Target, a carrier domain-containing protein from Nocardia: MTQSTEIDADIRDAMVDIVAGVLELDAAEISWNGDFREDYDADSLQGIQILAALERRFGIIISPERLPEMVTLASTYALVLEALAEAGGGNGAR

Starting design, an 83-residue minibinder: MEEEEKEEEREIIREIFRKFVEEAIKVLEGIEDPREFDEALEEGALSLYELAKGVSGDEREVAFEIFEELAEELREFKKRRRQ

In silico complex, binder last:
Amino acid sequence: MTQSTEIDADIRDAMVDIVAGVLELDAAEISWNGDFREDYDADSLQGIQILAALERRFGIIISPERLPEMVTLASTYALVLEALAEAGGGNGAR
Amino acid sequence: MEEEEKEEEREIIREIFRKFVEEAIKVLEGIEDPREFDEALEEGALSLYELAKGVSGDEREVAFEIFEELAEELREFKKRRRQ
């Protein structure tokens, strides 16, 4: 049984393409709740590469202090949504 | 004014970032424990990322392009180390 708010497919697809590319995996190999480090052997540099790529793709700012929260696609998606809400062109422009 | 200034700024930013990467590599070369190596690599990459974020104005896009380039060099250094 899946519970969560509806996922924006455009954001999801772009995010998955970035993560898969950095981790050198096929997008189909990454599960929504799979652990980047434990399940896919991601290292810390790849985590930072993902962060930077997300910022450029979505025009957002994510504090590097949030890197420990980027554990799965699900948690990363939540961070992207938070950052989109905060970065909406500065002061509330969206 | 755009392409020549962008290229000059790219070279300045690249020199600063490359010097930082060279120092990070020296630190990494002294670490034998794989966990300590990965932690130091993360700190170096985060510091490089923060340098890129500290670049303001129009130069920020160039700084991130250079960050991606040098982050990949760090990743290749790690791969060579582990072979």
């Amino acid at each position: 049984m899946t519970q969560s708010t509806e996922i924006d497919a455009d954001i999801r697809d772009a995010m998955v393409d970035i993560v898969a590319g950095v981790l050198e995996l096929d997008a189909a190999e990454i599960s929504w709740n799979g652990d980047f480090r434990e399940d896919y052997d991601a290292d810390s540099l790849q985590g930072i590469q993902i962060l930077a790529a997300l910022e450029r793709r979505f025009g957002i700012i994510i504090s590097p202090e949030r890197l420990p929260e980027m554990v799965t696609l699900a948690s990363t998606y939540a961070l992207v949504l938070e950052a989109l809400a905060e970065a909406g062109g500065g002061n509330g422009a969206r | 004014m755009e392409e020549e200034e962008k290229e000059e700024e790219r070279e300045i930013i690249r020199e600063i970032f490359r010097k930082f990467v060279e120092e990070a590599i020296k630190v990494l070369e002294g670490i034998e424990d794989p966990r300590e190596f990965d932690e130091a690599l993360e700190e170096g990459a985060l510091s490089l990322y923060e340098l890129a974020k500290g670049v303001s104005g129009d130069e920020r896009e160039v700084a991130f392009e250079i960050f991606e380039e040098l982050a990949e060099e760090l990743r290749e250094f790690k791969k060579r180390r582990r072979q």

The site was largely helical, with a nonpolar patch formed by target Leu45, Ile48, Leu51, Ala52, Pro64 and Leu67 alongside the charged Glu24, Asp43, Glu55 and Arg56. The binder met it with Leu41, Glu42, Leu46 and Tyr49 from helix 2, and Phe64, Phe67, Arg75 and Lys78 from helix 3. All structures and effects on binding were computed, not measured. Each round modified the best design so far, termed the working design, and its substitutions were retained only if they improved on it.

The first round introduced Y49H and E65D, and the predicted consequence for complex formation was a gain. In helix 2, His49 touched less of the target than tyrosine had but kept the hydrogen bond to target Glu55. In helix 3, Asp65 formed a salt bridge with target Arg56, which the glutamate had only grazed. Both were retained, although their contributions could not be separated.

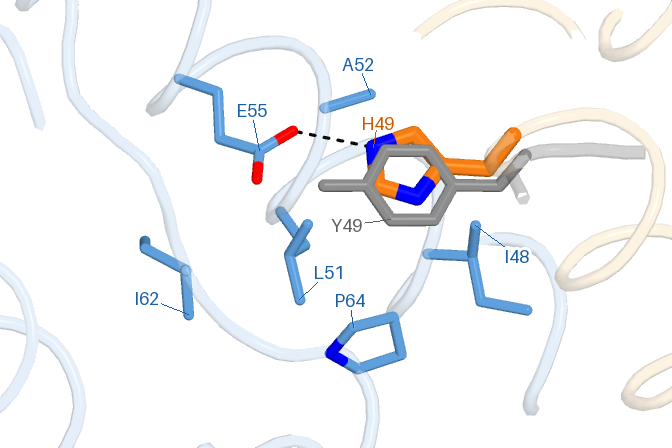
Y49H beside target Ile48, Ala52 and Glu55, with the old side chain in gray, the new one in orange and target residues in blue. Dashes in these pictures mark polar contacts in a single prediction; some don't hold up in repeat predictions, and the text doesn't count them.

Swapped into the working design, A71E and K78R severely impaired predicted binding. Binder Ala71 had rested against target Gln49, and binder Lys78 had paired with target Asp43. The variant could not be placed reliably, so a penalty for bringing charge near the nonpolar patch remained conjecture.

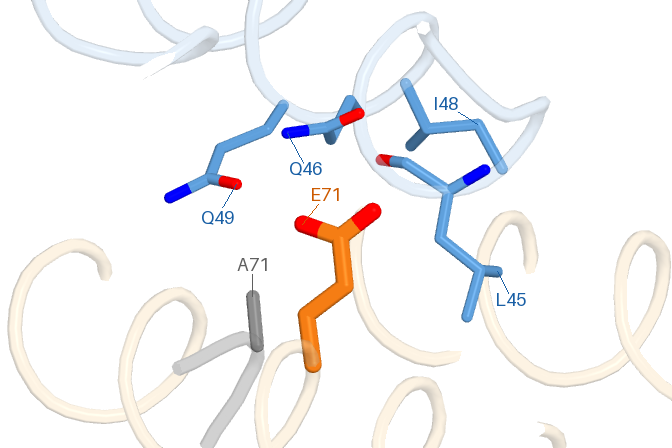
A71E near target Leu45, Gln46, Ile48 and Gln49.

With L46P and F64Y, modelled target engagement was reduced. Binder Pro46 kept leucine's contact with target Pro64 but lost target Ile48 and Leu67, and proline may also have strained helix 2. Although binder Tyr64 gained a hydrogen bond to target Glu55, binder Glu68 lost its salt bridge to target Arg56.

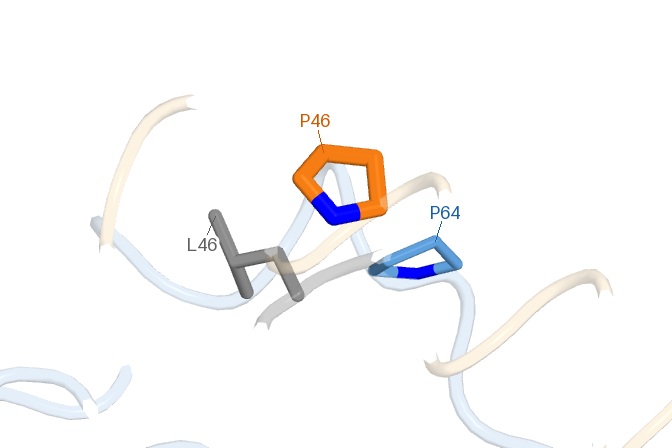
L46P beside target Pro64, with the earlier binder superimposed on the new pose.

Predicted binding strength for the E42D and F67P variant was far lower than for the working design. Binder Glu42 and Phe67 had lain against target Ser44 and Ala52, respectively, and no dependable complex emerged after their replacement. Proline plausibly disrupted helix 3, although its effect was not isolated.

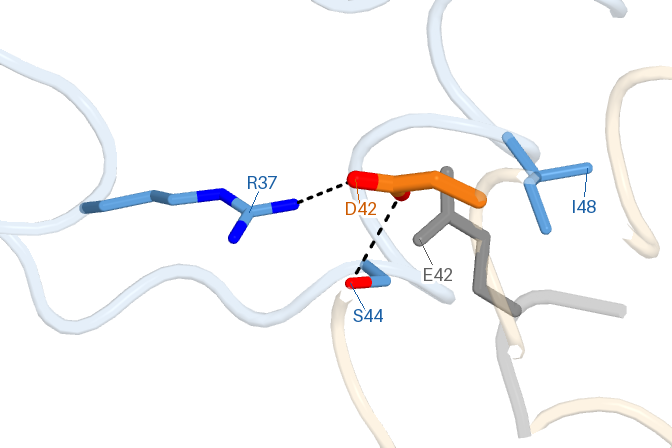
E42D near target Arg37, Ser44 and Ile48.

For E42F and A71M, the computed result was a large gain in complex formation. Whereas binder Glu42 had contacted only target Ser44, the phenylalanine also reached target Ile48 and Leu67. Binder Met71 kept alanine's contact with target Gln49 and extended to target Leu45 and Ile48. Together they probably buried more of the nonpolar patch, and both were carried forward.

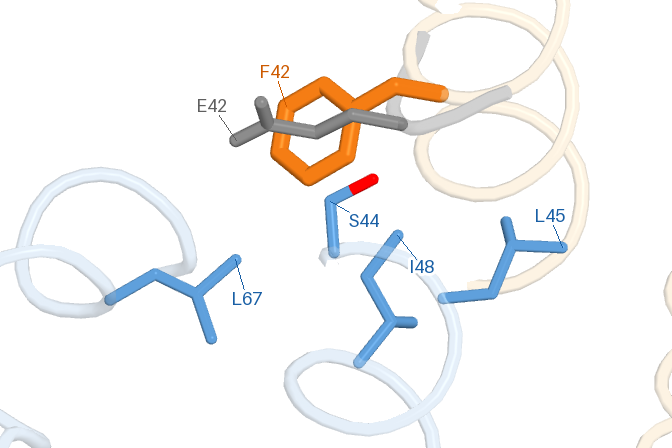
E42F among target Ser44, Leu45, Ile48 and Leu67.

Introducing F42I and A45Q sharply weakened predicted binding. Binder Phe42 had spanned target Ser44, Ile48 and Leu67, while binder Ala45 had just brushed target Leu45 and Ile48. The variant had no trustworthy pose, leaving both loss of the ring and crowding by glutamine as possible causes.

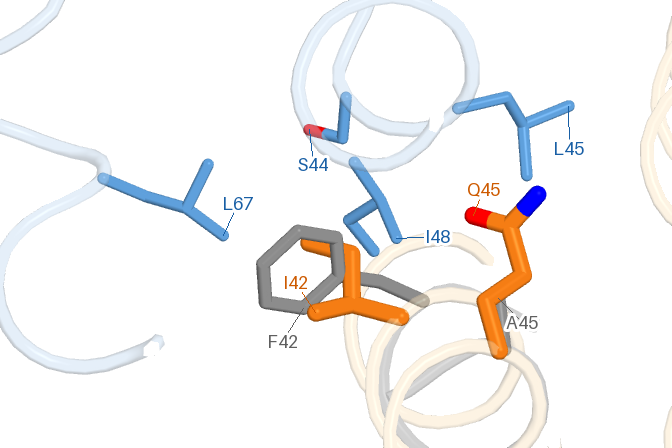
F42I and A45Q with target Ser44, Leu45, Ile48 and Leu67.

The modelled effect of A45R and E68L was greatly reduced engagement. Binder Ala45 and Glu68 had made only marginal contacts, and the new complex was too uncertain to interpret. Together with the preceding round, this suggested little room for a long polar side chain at binder position 45, although neither replacement was tested alone.

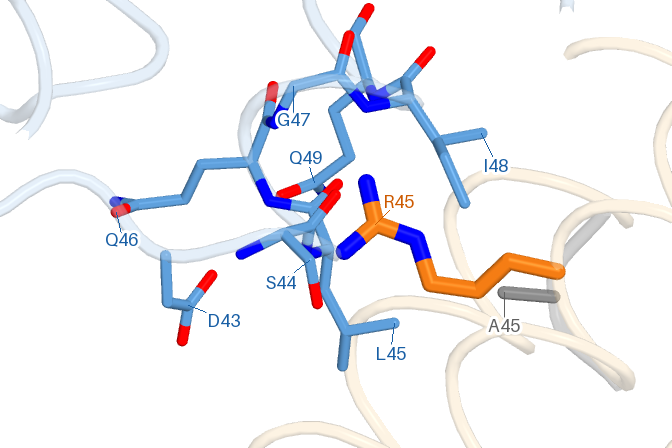
A45R near target Ser44, Leu45 and Ile48, with the variant superimposed on the earlier design's pose.

The L46K and K78R variant was expected to bind about as strongly as the working design. Binder Lys46 still lay against target Ile48, presumably through its aliphatic stem, but lost target Pro64. Binder Arg78 gave up the salt bridge to target Asp43. These losses did not explain the unchanged outcome, and neither substitution was kept.

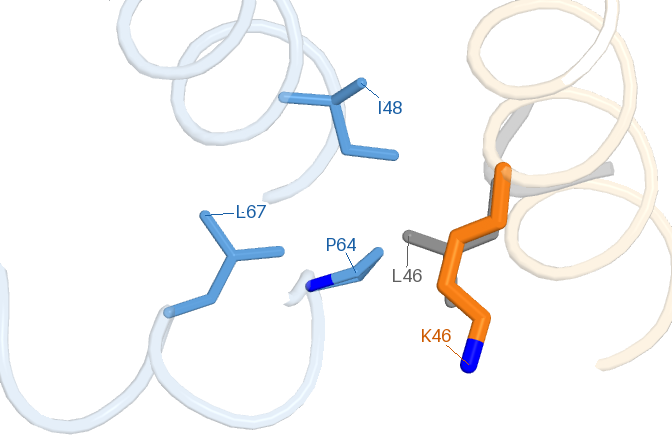
L46K beside target Ile48, Pro64 and Leu67.

Combining L46D and M71N brought a large predicted loss in complex formation. Binder Asp46 no longer reached target Ile48, and binder Asn71 traded methionine's broad packing for a hydrogen bond to the backbone of target Leu45. The salt bridge from binder Lys78 to target Asp43 also disappeared. Short polar side chains appeared to cover the nonpolar patch poorly.

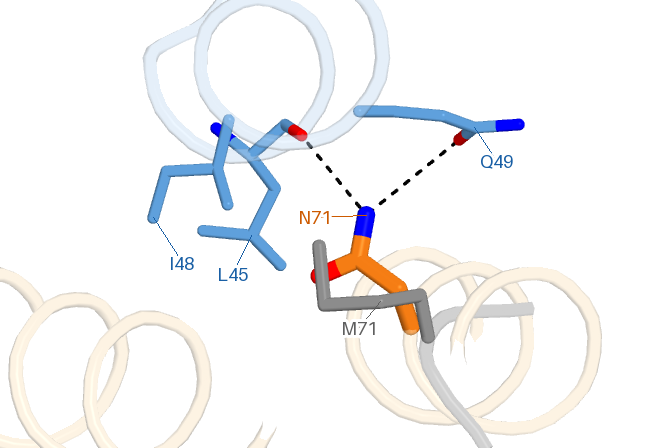
M71N beside target Leu45, Ile48 and Gln49.

Placed in the working design, E2S and L41A left computed binding essentially unaltered. Binder position 2, in helix 1, had no persistent target contact with either residue. Binder Ala41 surrendered most of leucine's contact with target Leu45, suggesting that this packing was dispensable. The pair was not retained.

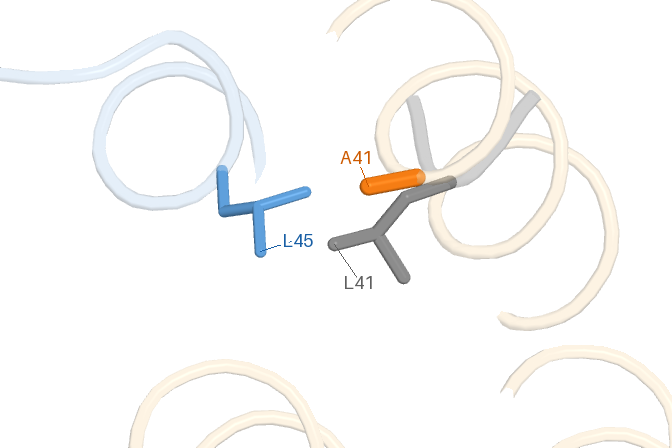
L41A next to target Leu45.

With F42M and E68L, predicted engagement fell below that of the working design. Binder Met42 held target Ser44 and Ile48 but lost target Leu67, and a salt bridge between binder Lys53 and target Glu55 broke. New contacts, including binder Leu68 against target Ala53, apparently did not compensate.

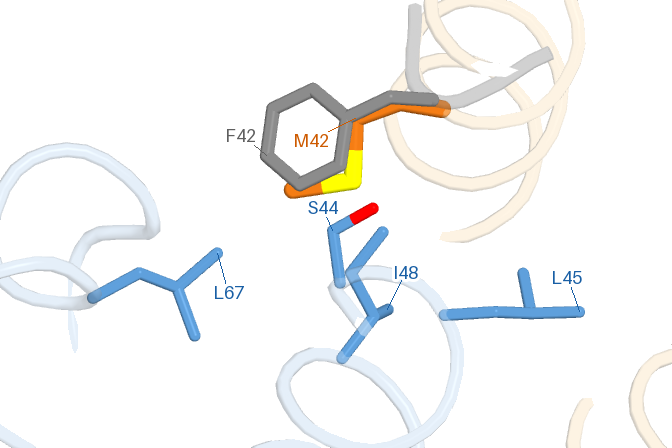
F42M among target Ser44, Leu45, Ile48 and Leu67.

Modelled binding for the L41F and F67H variant was far weaker. Binder Leu41 had contacted target Leu45, and binder Phe67 had covered target Ala52, but no credible arrangement was found for their replacements. Either extra bulk at position 41 or a more polar ring at 67 could have been responsible.

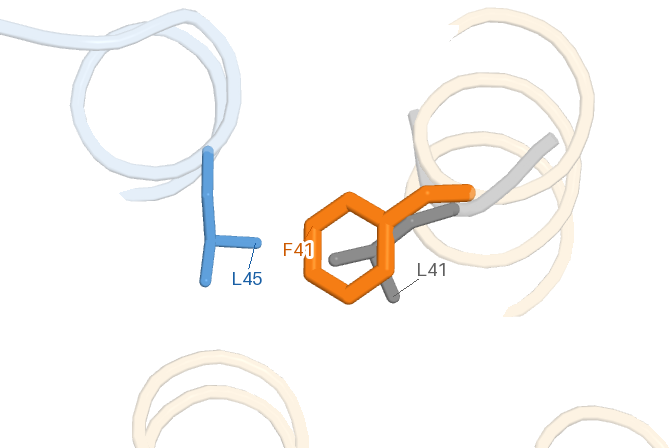
L41F next to target Leu45.

The predicted consequence of D65N and F67I was a large loss in complex formation. Neutral Asn65 on the binder lost the salt bridge to target Arg56, and binder Ile67 did not maintain the ring's contact with target Ala52. Helix 3 thus gave up charge pairing and packing together, which probably accounted for the decline.

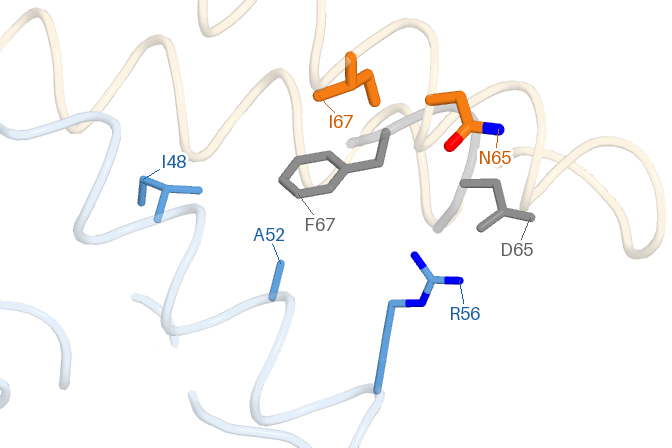
F67I and D65N with target Ile48, Ala52 and Arg56.

Swapped in at the same positions, D65E and F67L impaired computed binding. Binder Glu65 preserved the salt bridge to target Arg56, but binder Leu67 scarcely reached target Ala52, and binder Met71 lost target Leu45. The retained charge may explain why this decline was milder than the preceding one.

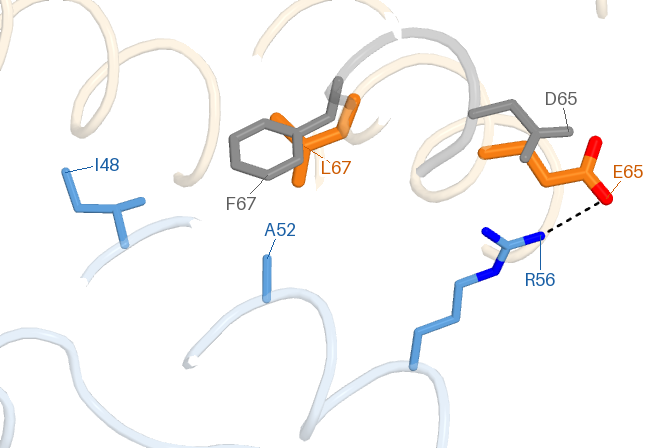
F67L and D65E with target Ile48, Ala52 and Arg56.

The effect of E61Y and M71F was a reduction in modelled engagement. Binder Tyr61 replaced a salt bridge to target Arg56 with a glancing contact, whereas binder Phe71 touched the same residues as methionine. The missing charge was a plausible cause, though a rigid ring might also have fitted less well.

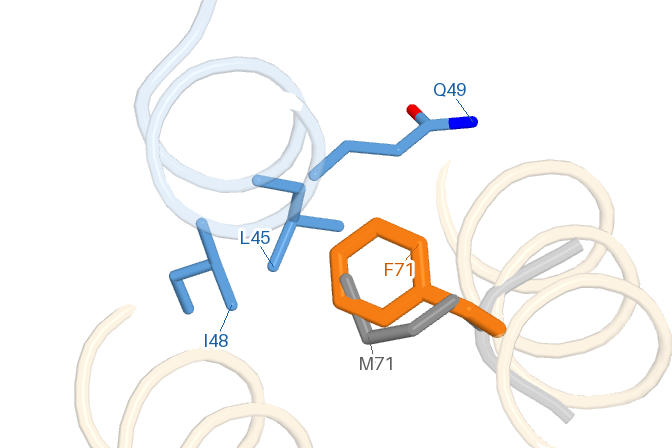
M71F beside target Leu45, Ile48 and Gln49.

Expected binding strength for the F42W and M71Q variant was lower than for the working design. Binder Trp42 preserved phenylalanine's contacts, but binder Gln71 kept only target Gln49, losing target Leu45 and Ile48. This pointed to a need for nonpolar character at position 71, without excluding a cost from tryptophan.

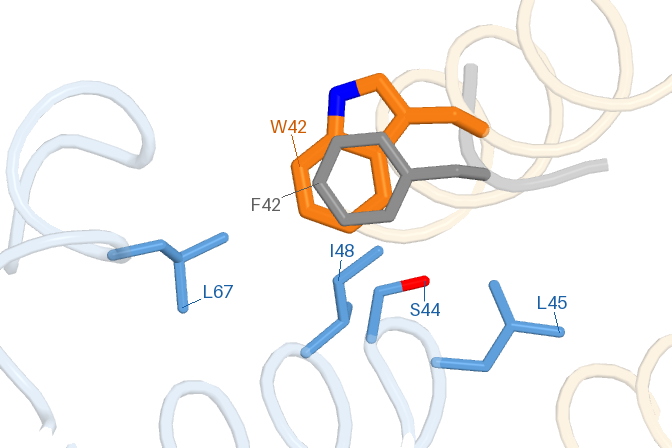
F42W among target Ser44, Leu45, Ile48 and Leu67.

The binder substitutions A52I and E61D gave a predicted gain in complex formation. The shorter Asp61 kept the salt bridge to target Arg56 and added a backbone hydrogen bond with it. Binder Ile52, like the alanine before it, made no lasting target contact, so any contribution was presumably indirect. Binder His49 also gained contact with target Leu51, while binder Lys53 lost its pairing with target Glu55. Both substitutions were retained.

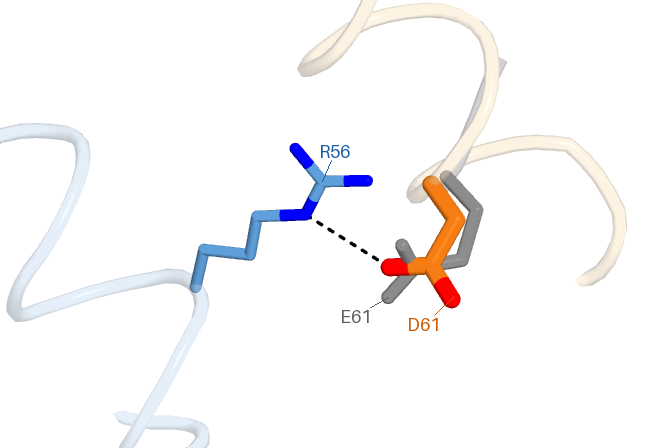
E61D next to target Arg56.

Added to this working design, R14E and A45G made no appreciable difference to predicted binding. Binder position 14, in helix 1, remained without stable target contact, and binder Gly45 skimmed target Leu45 and Ile48 as alanine had, consistent with a small residue sufficing there. Neither was adopted.

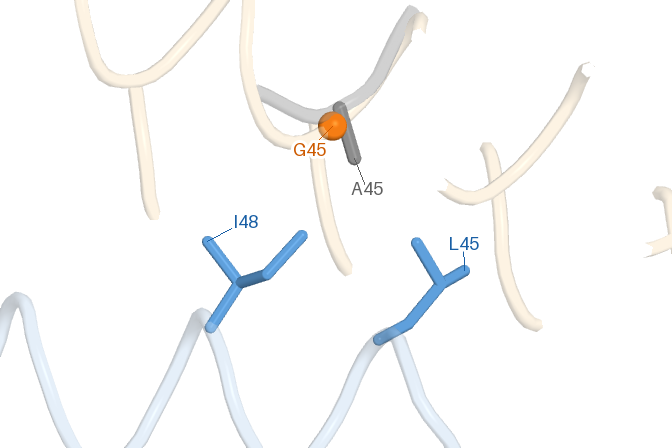
A45G beside target Leu45 and Ile48.

The best design overall carried E42F, Y49H, A52I, E61D, E65D and A71M. Its interface was modelled with confidence, and it was predicted to bind far better than the starting design.

Final design: MEEEEKEEEREIIREIFRKFVEEAIKVLEGIEDPREFDEALFEGALSLHELIKGVSGDERDVAFDIFEELMEELREFKKRRRQ

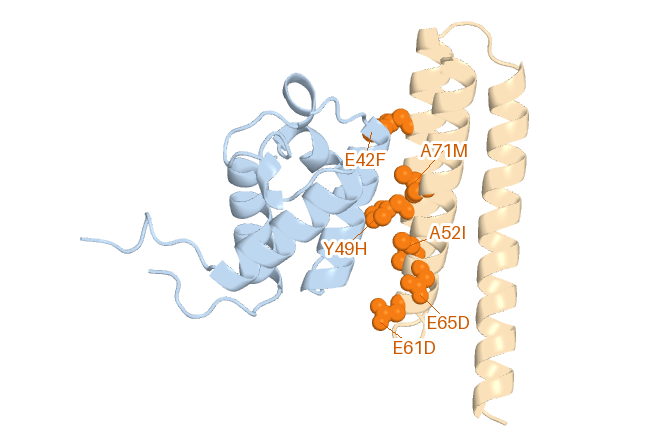
The final complex, with the target in pale blue, the binder in pale orange and side chains differing from the start as orange spheres.

Overall, the predictions favored a binder that covered target Leu45, Ile48, Ala52 and Leu67 with large nonpolar side chains, specifically phenylalanine at binder positions 42 and 67 and methionine at 71, supported by leucine or a similarly long side chain at 46. Around this core, they favored aspartates at binder positions 61 and 65 facing target Arg56, and histidine at 49 hydrogen bonding to target Glu55. Binder Arg75 and Lys78 paired with target Glu24 and Asp43, although the former was never varied and the latter bridge seemed dispensable. Because substitutions came in pairs, these individual preferences remained inferences. On that basis, the changes to avoid in the binder were proline within the interface helices, long polar residues at 45, polar residues at 71, replacement of either core phenylalanine, and removal of the negative charge at 61 or 65.